# Editing a nanobody against a Tupanvirus protein

The target was a putative ORFan protein from Tupanvirus, or possibly one domain of it, and the binder was a 120-residue nanobody.

Target sequence: MMHFENLSEEEIIENRDKICFSHLLNNRKLSVPTLEKLLGYINLKQTLITQDLTPEFVVNFVLNEEYQEEDDEKTITIDLILQHQKFCRDDILKLYNNN

Starting nanobody: QVQLQESGGGLVQAGGSLRLSCAASGSIFILYTIDWDRQAPGKQRELVATIDRFGNTNYADSVKGRFTISRDNAKNTVYLQMNSLKPEDTAVYYCNAKRRRRSGSLVEYWGQGTQVTVSS

This is the structural model for those sequences.
């Protein structure tokens, strides 16, 4: 078992193939740049519930059908995001409409 | 749905330079490996250059030292800088974006291609 509470974010990225991200995300907050490098390894629904995201991350990845691979990720709504994130609906809608 | 658009092709004299661009719409490139392939008349398509999601590059021997692949994830664009062009580089150049889903399945998109013609 890898003890991820003591790893740097760079070490987490380097060891990404060996880490249980379901466990890590429930126990630790990662920066948005690190979360971006872990895309493809992390579940987006768990990420939005456990991590502090930006509106850009949400629009570019969490609400993006190309990156919603699992069934639970495909059910993510703006309302669910607003329940768990500090930004408001307008922050999302401005970016979403500009896309 | 990802759409890829190549641009920057054209006619150039031998020894000249061109810069190709591959811009994606509808998706962010951050997870994708991007290839440039080319196909000359009567020849099979060949891999020219590749860049993975972490920025690691590789090149065909025929272009190494003359071509440089780069990516700008903020602009959702990949570039191929082609220097010291030779008539043998004449081909249609294709952008290819690919990644593997967590399930293991391959996702792959191709552009329509852009013509590069190098005159002697």
């Amino acid at each position: 078992m890898m003890h991820f509470e003591n790893l740097s974010e760079e070490e987490i990225i380097e060891n990404r193939d060996k880490i249980c991200f379901s466990h890590l995300l429930n126990n630790r907050k990662l920066s948005v740049p690190t979360l971006e490098k872990l895309l493809g390894y992390i579940n987006l629904k768990q990420t939005l519930i456990t991590q502090d995201l930006t509106p850009e991350f949400v629009v570019n990845f969490v609400l993006n059908e190309e990156y919603q691979e699992e069934d639970d990720e495909k059910t993510i709504t703006i309302d669910l995001i607003l329940q768990h994130q500090k930004f408001c609906r307008d922050d999302i809608l401005k970016l979403y409409n500009n896309n | 749905q990802v759409q890829l658009q190549e641009s920057g092709g054209g006619l150039v004299q031998a020894g000249g330079s061109l810069r190709l661009s591959c811009a994606a719409s509808g998706s962010i490139f951050i997870l994708y490996t991007i290839d440039w392939d080319r196909q000359a008349p009567g020849k099979q398509r060949e891999l020219v250059a590749t860049i993975d999601r972490f920025g690691n590059t590789n090149y065909a021997d025929s272009v190494k030292g003359r071509f440089t692949i780069s990516r700008d994830n903020a602009k959702n664009t990949v570039y191929l800088q082609m220097n010291s062009l030779k008539p043998e580089d004449t081909a249609v150049y294709y952008c290819n974006a690919k990644r593997r889903r967590r399930s293991g399945s391959l996702v792959e998109y191709w552009g329509q291609g852009t013509q590069v013609t190098v005159s002697s």

The target's site combined helical residues (I13, R16, E36, K37, F61, E66, Y67, E73) with loops (L39 to N43, N64, E69, E70). Numbering runs sequentially along each chain, without an antibody scheme.

Every structure and every gain, loss or tie below was computed, not measured. Each design was made from, and compared with, the best so far, called the reference.

## Design 1: S27L

S27L in CDR1, compared with the starting nanobody, produced looser predicted binding. Serine had hydrogen-bonded to target Y67, and the variant could not be placed reliably. Leucine is bulkier and lacks a hydroxyl, so either difference may have mattered.

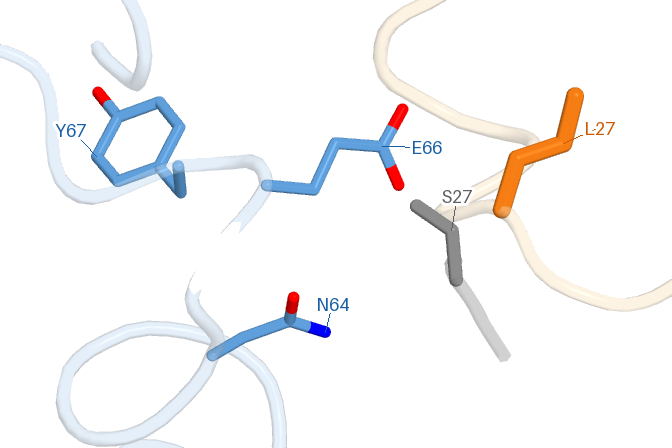
S27L near target N64, E66 and Y67, with the old side chain gray, the new one orange and target residues blue. These views use one predicted model apiece and draw its polar contacts as dashes; the description keeps to bonds found in a majority of the models.

## Design 2: L31I, Y32I, R102Y

In predicted binding, L31I, Y32I and R102Y together were a step backward. In CDR1, L31 had rested against target L39 and Y67, and Y32 had hydrogen-bonded to target E66. In CDR3, R102 had formed salt bridges with target E69, E70 and E73, which tyrosine cannot make. No dependable pose emerged, and the edits' effects could not be separated.

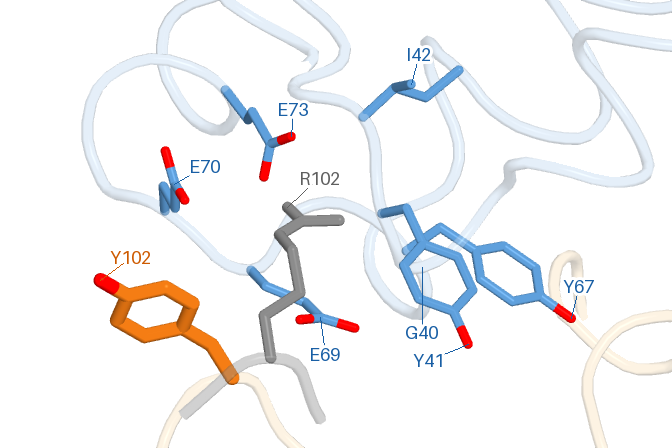
R102Y laid onto the reference pose, near target G40, I42, E69, E70 and E73.

## Design 3: Y32L

Y32L improved predicted affinity and became the reference. Tyrosine had leaned on target E66 and hydrogen-bonded to it, whereas leucine made no lasting target contact.

Its neighbors rearranged. Binder S27 gained a hydrogen bond to target N64 and took over from binder I28 the backbone bond to target Y67, while I28 settled against target E66. Binder I30 and R99 lost their packing with target E36 and Y67, respectively. Removing the ring may have let CDR1 seat better.

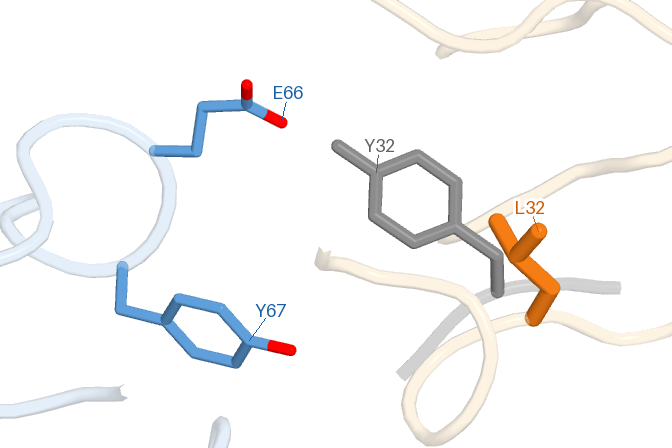
Y32L beside target E66 and Y67.

## Design 4: R101L

Under R101L, modelled binding was better, and the edit was carried forward. Both side chains at this CDR3 position lay against target E69, so the contacts did not explain the gain. Arginine had made no salt bridge there, suggesting that its charge was dispensable.

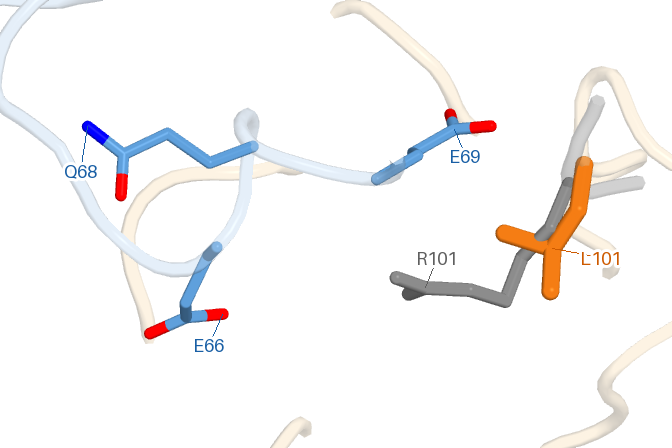
R101L beside target E66, Q68 and E69.

## Design 5: E108D

With E108D, the complex was predicted to form about as readily, so the reference stood. Neither acid at this CDR3 position held a steady target contact. A new backbone hydrogen bond from binder Q1 to target E66 brought no evident benefit.

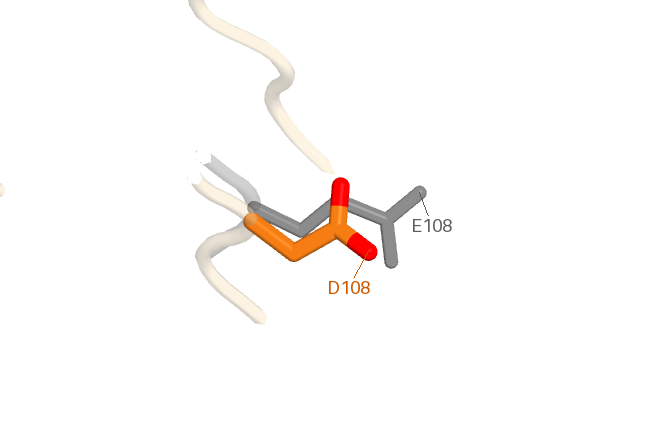
E108D, with no target residue close enough to draw.

## Design 6: I28P, F54H, S103D

I28P, F54H and S103D together produced much looser predicted binding, with no trustworthy pose. Binder I28 had packed against target E66 and Y67, F54 in CDR2 against target I13, R16 and K37, and S103 had grazed target E69. Proline restricts the backbone, histidine is more polar than phenylalanine, and aspartate could repel E69, so any of them might have contributed.

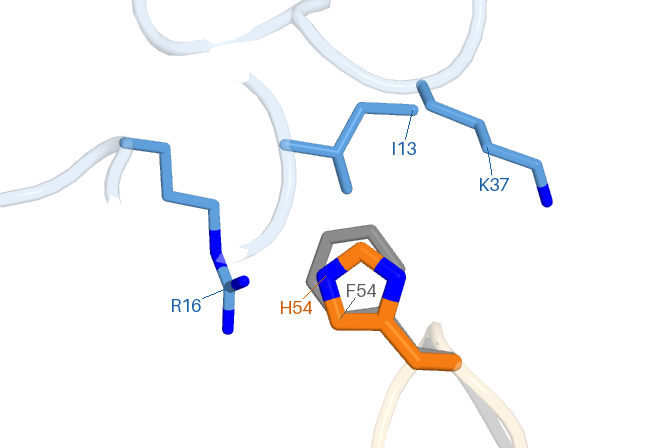
F54H laid onto the reference pose, near target I13, R16 and K37.

## Design 7: L32Y

For predicted binding, L32Y was a large step backward. The restored tyrosine regained the hydrogen bond to target E66 that leucine lacked, but the nanobody adopted a different pose. As in design 3, that bond came with the less favored design.

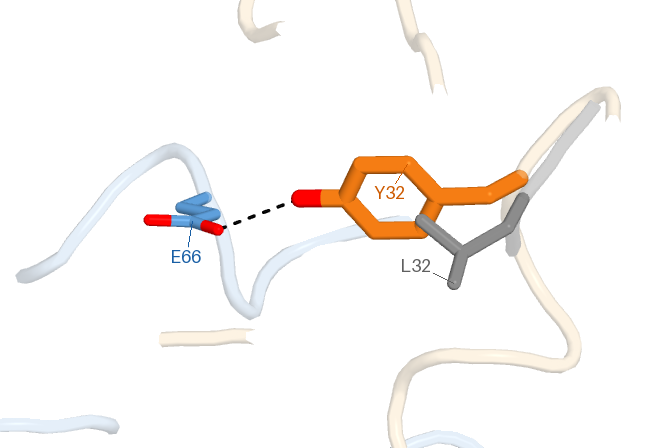
L32Y near target E66, with the old binder laid onto the new pose.

## Design 8: I28R

I28R sharply weakened predicted affinity and left the binding mode uncertain. Isoleucine had nestled against target E66 and Y67. Although a nearby glutamate might seem to invite arginine, this spot apparently suited compact, nonpolar packing better.

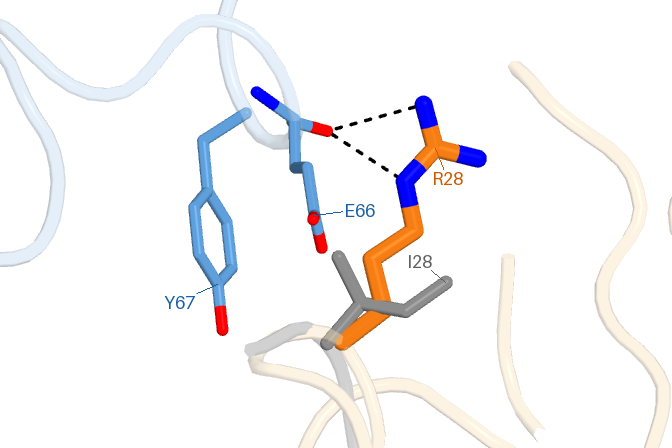
I28R beside target E66 and Y67.

## Design 9: N56G, R100Q, E108D

Under N56G, R100Q and E108D, computed binding was better, and all three entered the reference. None of these positions, 56 in CDR2 and the others in CDR3, touched the target steadily before or after. E108D alone had been neutral, which pointed toward the other edits or the combination. Altered loop shape or charge was a possible cause, but the contacts offered no explanation.

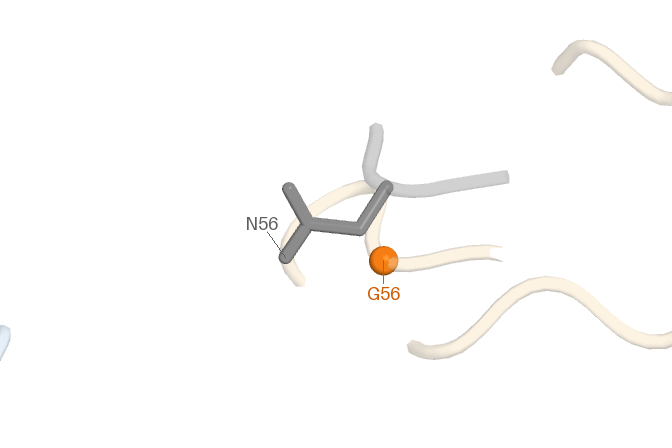
N56G, with no target residue near enough to show.

## Design 10: F54Q

With F54Q, the complex was expected to form far less readily. Phenylalanine had covered target I13, R16 and K37, while glutamine reached only R16. Binder R53 also lost its hydrogen bond to the target K37 backbone and sat near the like charge of target R16. The ring probably both supplied nonpolar surface and helped position R53.

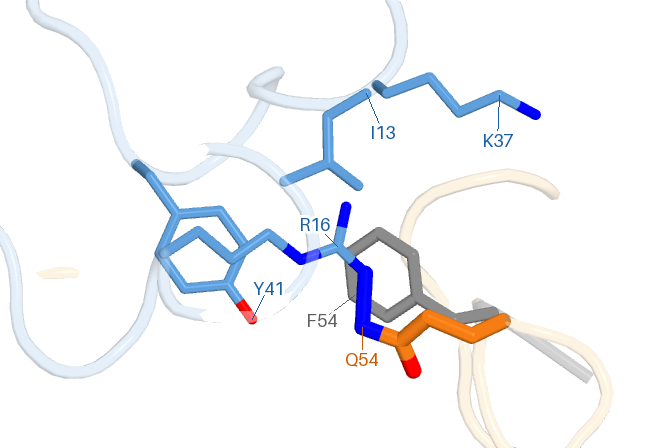
F54Q near target I13, R16, K37 and Y41.

## Design 11: S27A, L101P, R102L

S27A, L101P and R102L produced far looser modelled binding, and no convincing pose. Alanine removed the hydroxyl at a position bonded to target N64, and proline constrained the loop where L101 had met target E69. Leucine could not replace R102's salt bridges or its hydrogen bond to the target I42 backbone. No single edit could be blamed.

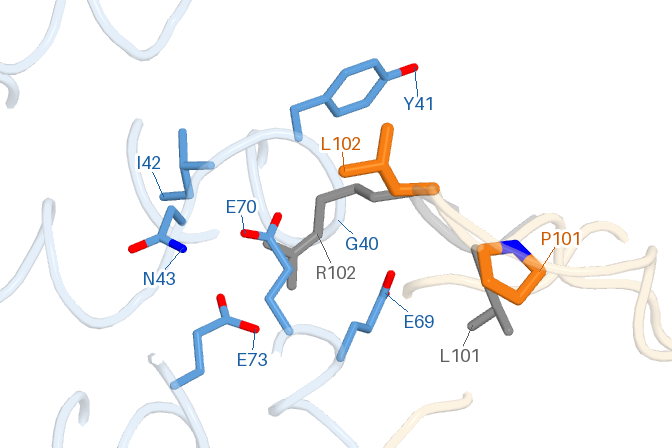
R102L and L101P laid onto the reference pose, near target G40 to N43, E69, E70 and E73.

## Design 12: S27P, R53K, L101I

In predicted binding, S27P, R53K and L101I were a major setback, leaving the pose unresolved. Binder R53 had hydrogen-bonded to the backbone of target K37 and L39, and lysine keeps the charge without arginine's branched array of donors. However, proline also removed S27's hydroxyl and backbone NH, and isoleucine reshaped the residue facing target E69, so the cause stayed open.

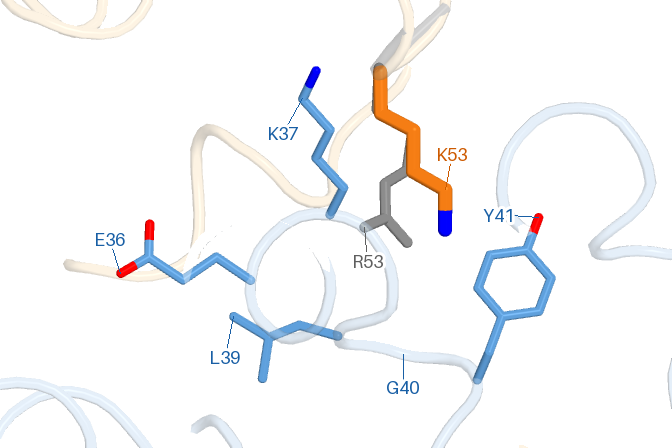
R53K laid onto the reference pose, near target E36, K37 and L39 to Y41.

## Design 13: L31W

L31W greatly weakened predicted affinity. Leucine had fitted against target L39 and Y67, while the tryptophan variant found no reliable placement. The indole was probably too large for this hydrophobic spot.

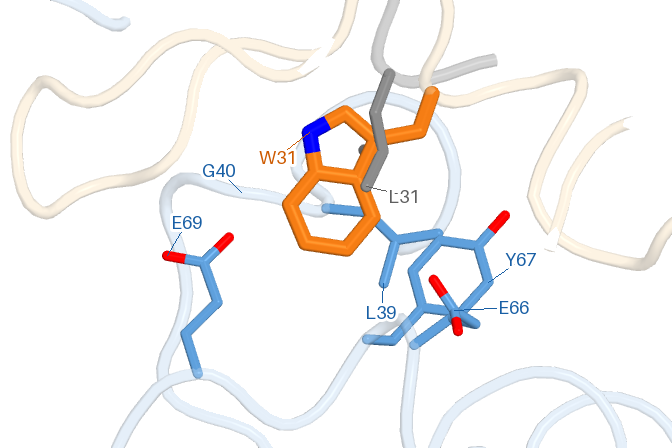
L31W near target L39, G40, E66, Y67 and E69.

## Design 14: F54A

Under F54A, predicted binding was worse. Alanine gave up the ring's packing on target I13 and K37 and only brushed R16. As with glutamine, binder R53 lost its bond to target K37 and lay near target R16. Binder S27 gained hydrogen bonds to target E66, which may have made this loss milder than glutamine's.

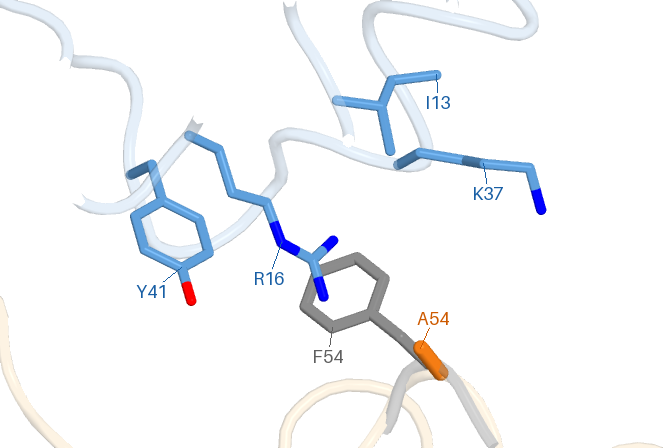
F54A near target I13, R16, K37 and Y41.

## Design 15: R53L, L101I, S103A

With R53L, L101I and S103A, the complex was predicted to form much less readily, and its geometry was uncertain. Leucine's side chain cannot make R53's hydrogen bonds to the target K37 and L39 backbone. That was a plausible cause, though the other edits, both beside target E69, were never tested alone.

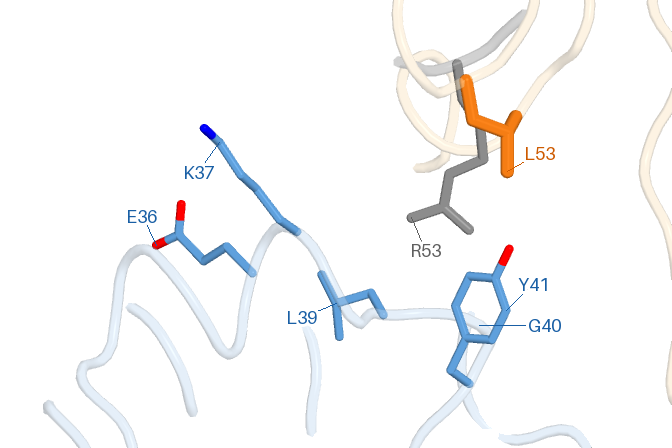
R53L laid onto the reference pose, near target E36, K37 and L39 to Y41.

## Design 16: L101M

L101M produced roughly equivalent predicted binding, and the reference kept leucine. Methionine lay against target E69 just as leucine had, suggesting some freedom in the shape of this nonpolar side chain.

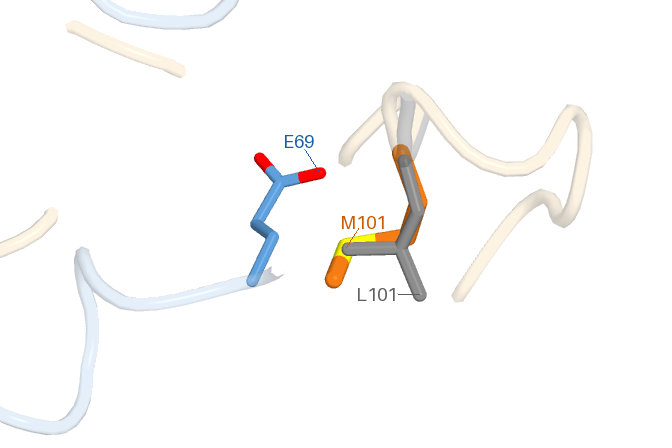
L101M beside target E69.

## Design 17: R53H

In modelled binding, R53H was a large step backward. Arginine's hydrogen bonds to the target K37 and L39 backbone gave way to glancing contact with target K37 and Y41. Histidine was probably too short to reach those backbone acceptors.

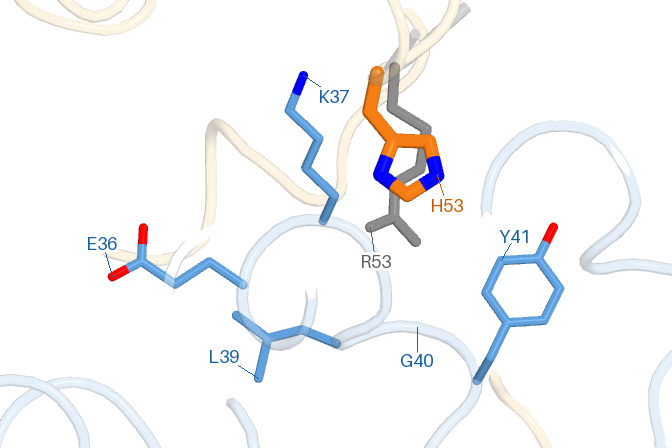
R53H near target E36, K37 and L39 to Y41.

## Design 18: R102S

R102S severely weakened predicted affinity. Serine kept the backbone hydrogen bond to target E69 and made another hydrogen bond to that residue. Gone were the salt bridges to target E69, E70 and E73, the bond to the I42 backbone, and packing on G40, Y41 and E69. This acidic cluster seemed to need both length and positive charge.

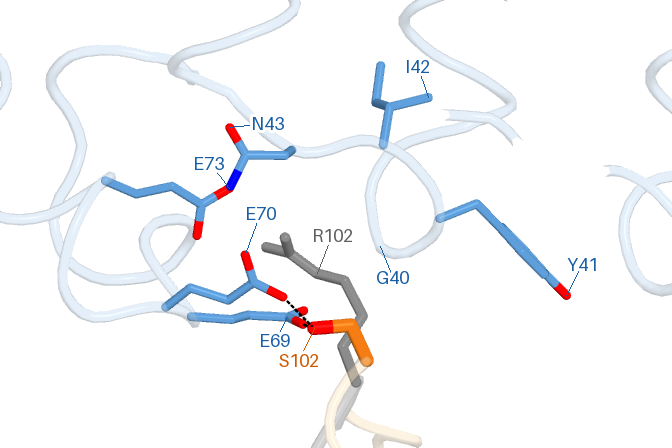
R102S near target G40 to N43, E69, E70 and E73.

## The final design and what the target favors

Design 9 was the best overall, carrying Y32L, N56G, R100Q, R101L and E108D. Its predicted binding was far better than the start's, with moderate confidence in the interface.

Final nanobody: QVQLQESGGGLVQAGGSLRLSCAASGSIFILLTIDWDRQAPGKQRELVATIDRFGGTNYADSVKGRFTISRDNAKNTVYLQMNSLKPEDTAVYYCNAKRQLRSGSLVDYWGQGTQVTVSS

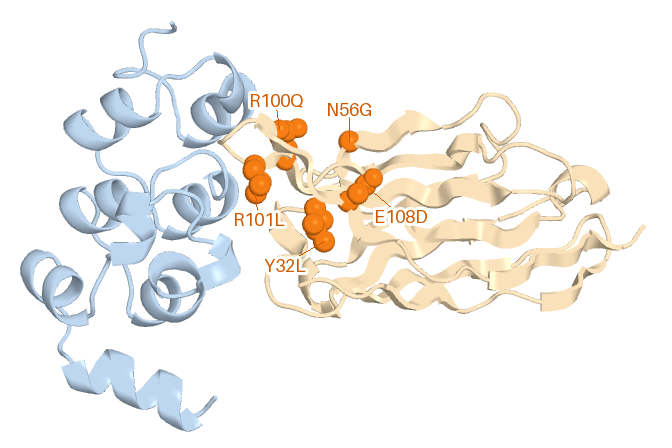
The final complex, with the target pale blue, the binder pale orange and side chains differing from the start as orange spheres.

The predictions favored arginine at binder position 102 for target E69, E70 and E73, and at 53 for the target K37 and L39 backbone. They favored phenylalanine at 54, across target I13, R16 and K37. CDR1 did best with small, polar S27 bonding to target N64 and Y67, and medium-sized nonpolar I28 and L31 flanking target Y67. Binder I30 on target F61 and R99 on target E66 and E69 also contributed contacts, but were never varied.

The gains came at the edges: leucine over tyrosine at 32, leucine or methionine at 101, and the combined edits at 56, 100 and 108. The predictions argued against shortening R53 or R102, removing the F54 ring, enlarging S27 or L31, and putting arginine at 28 simply because the target has a glutamate nearby.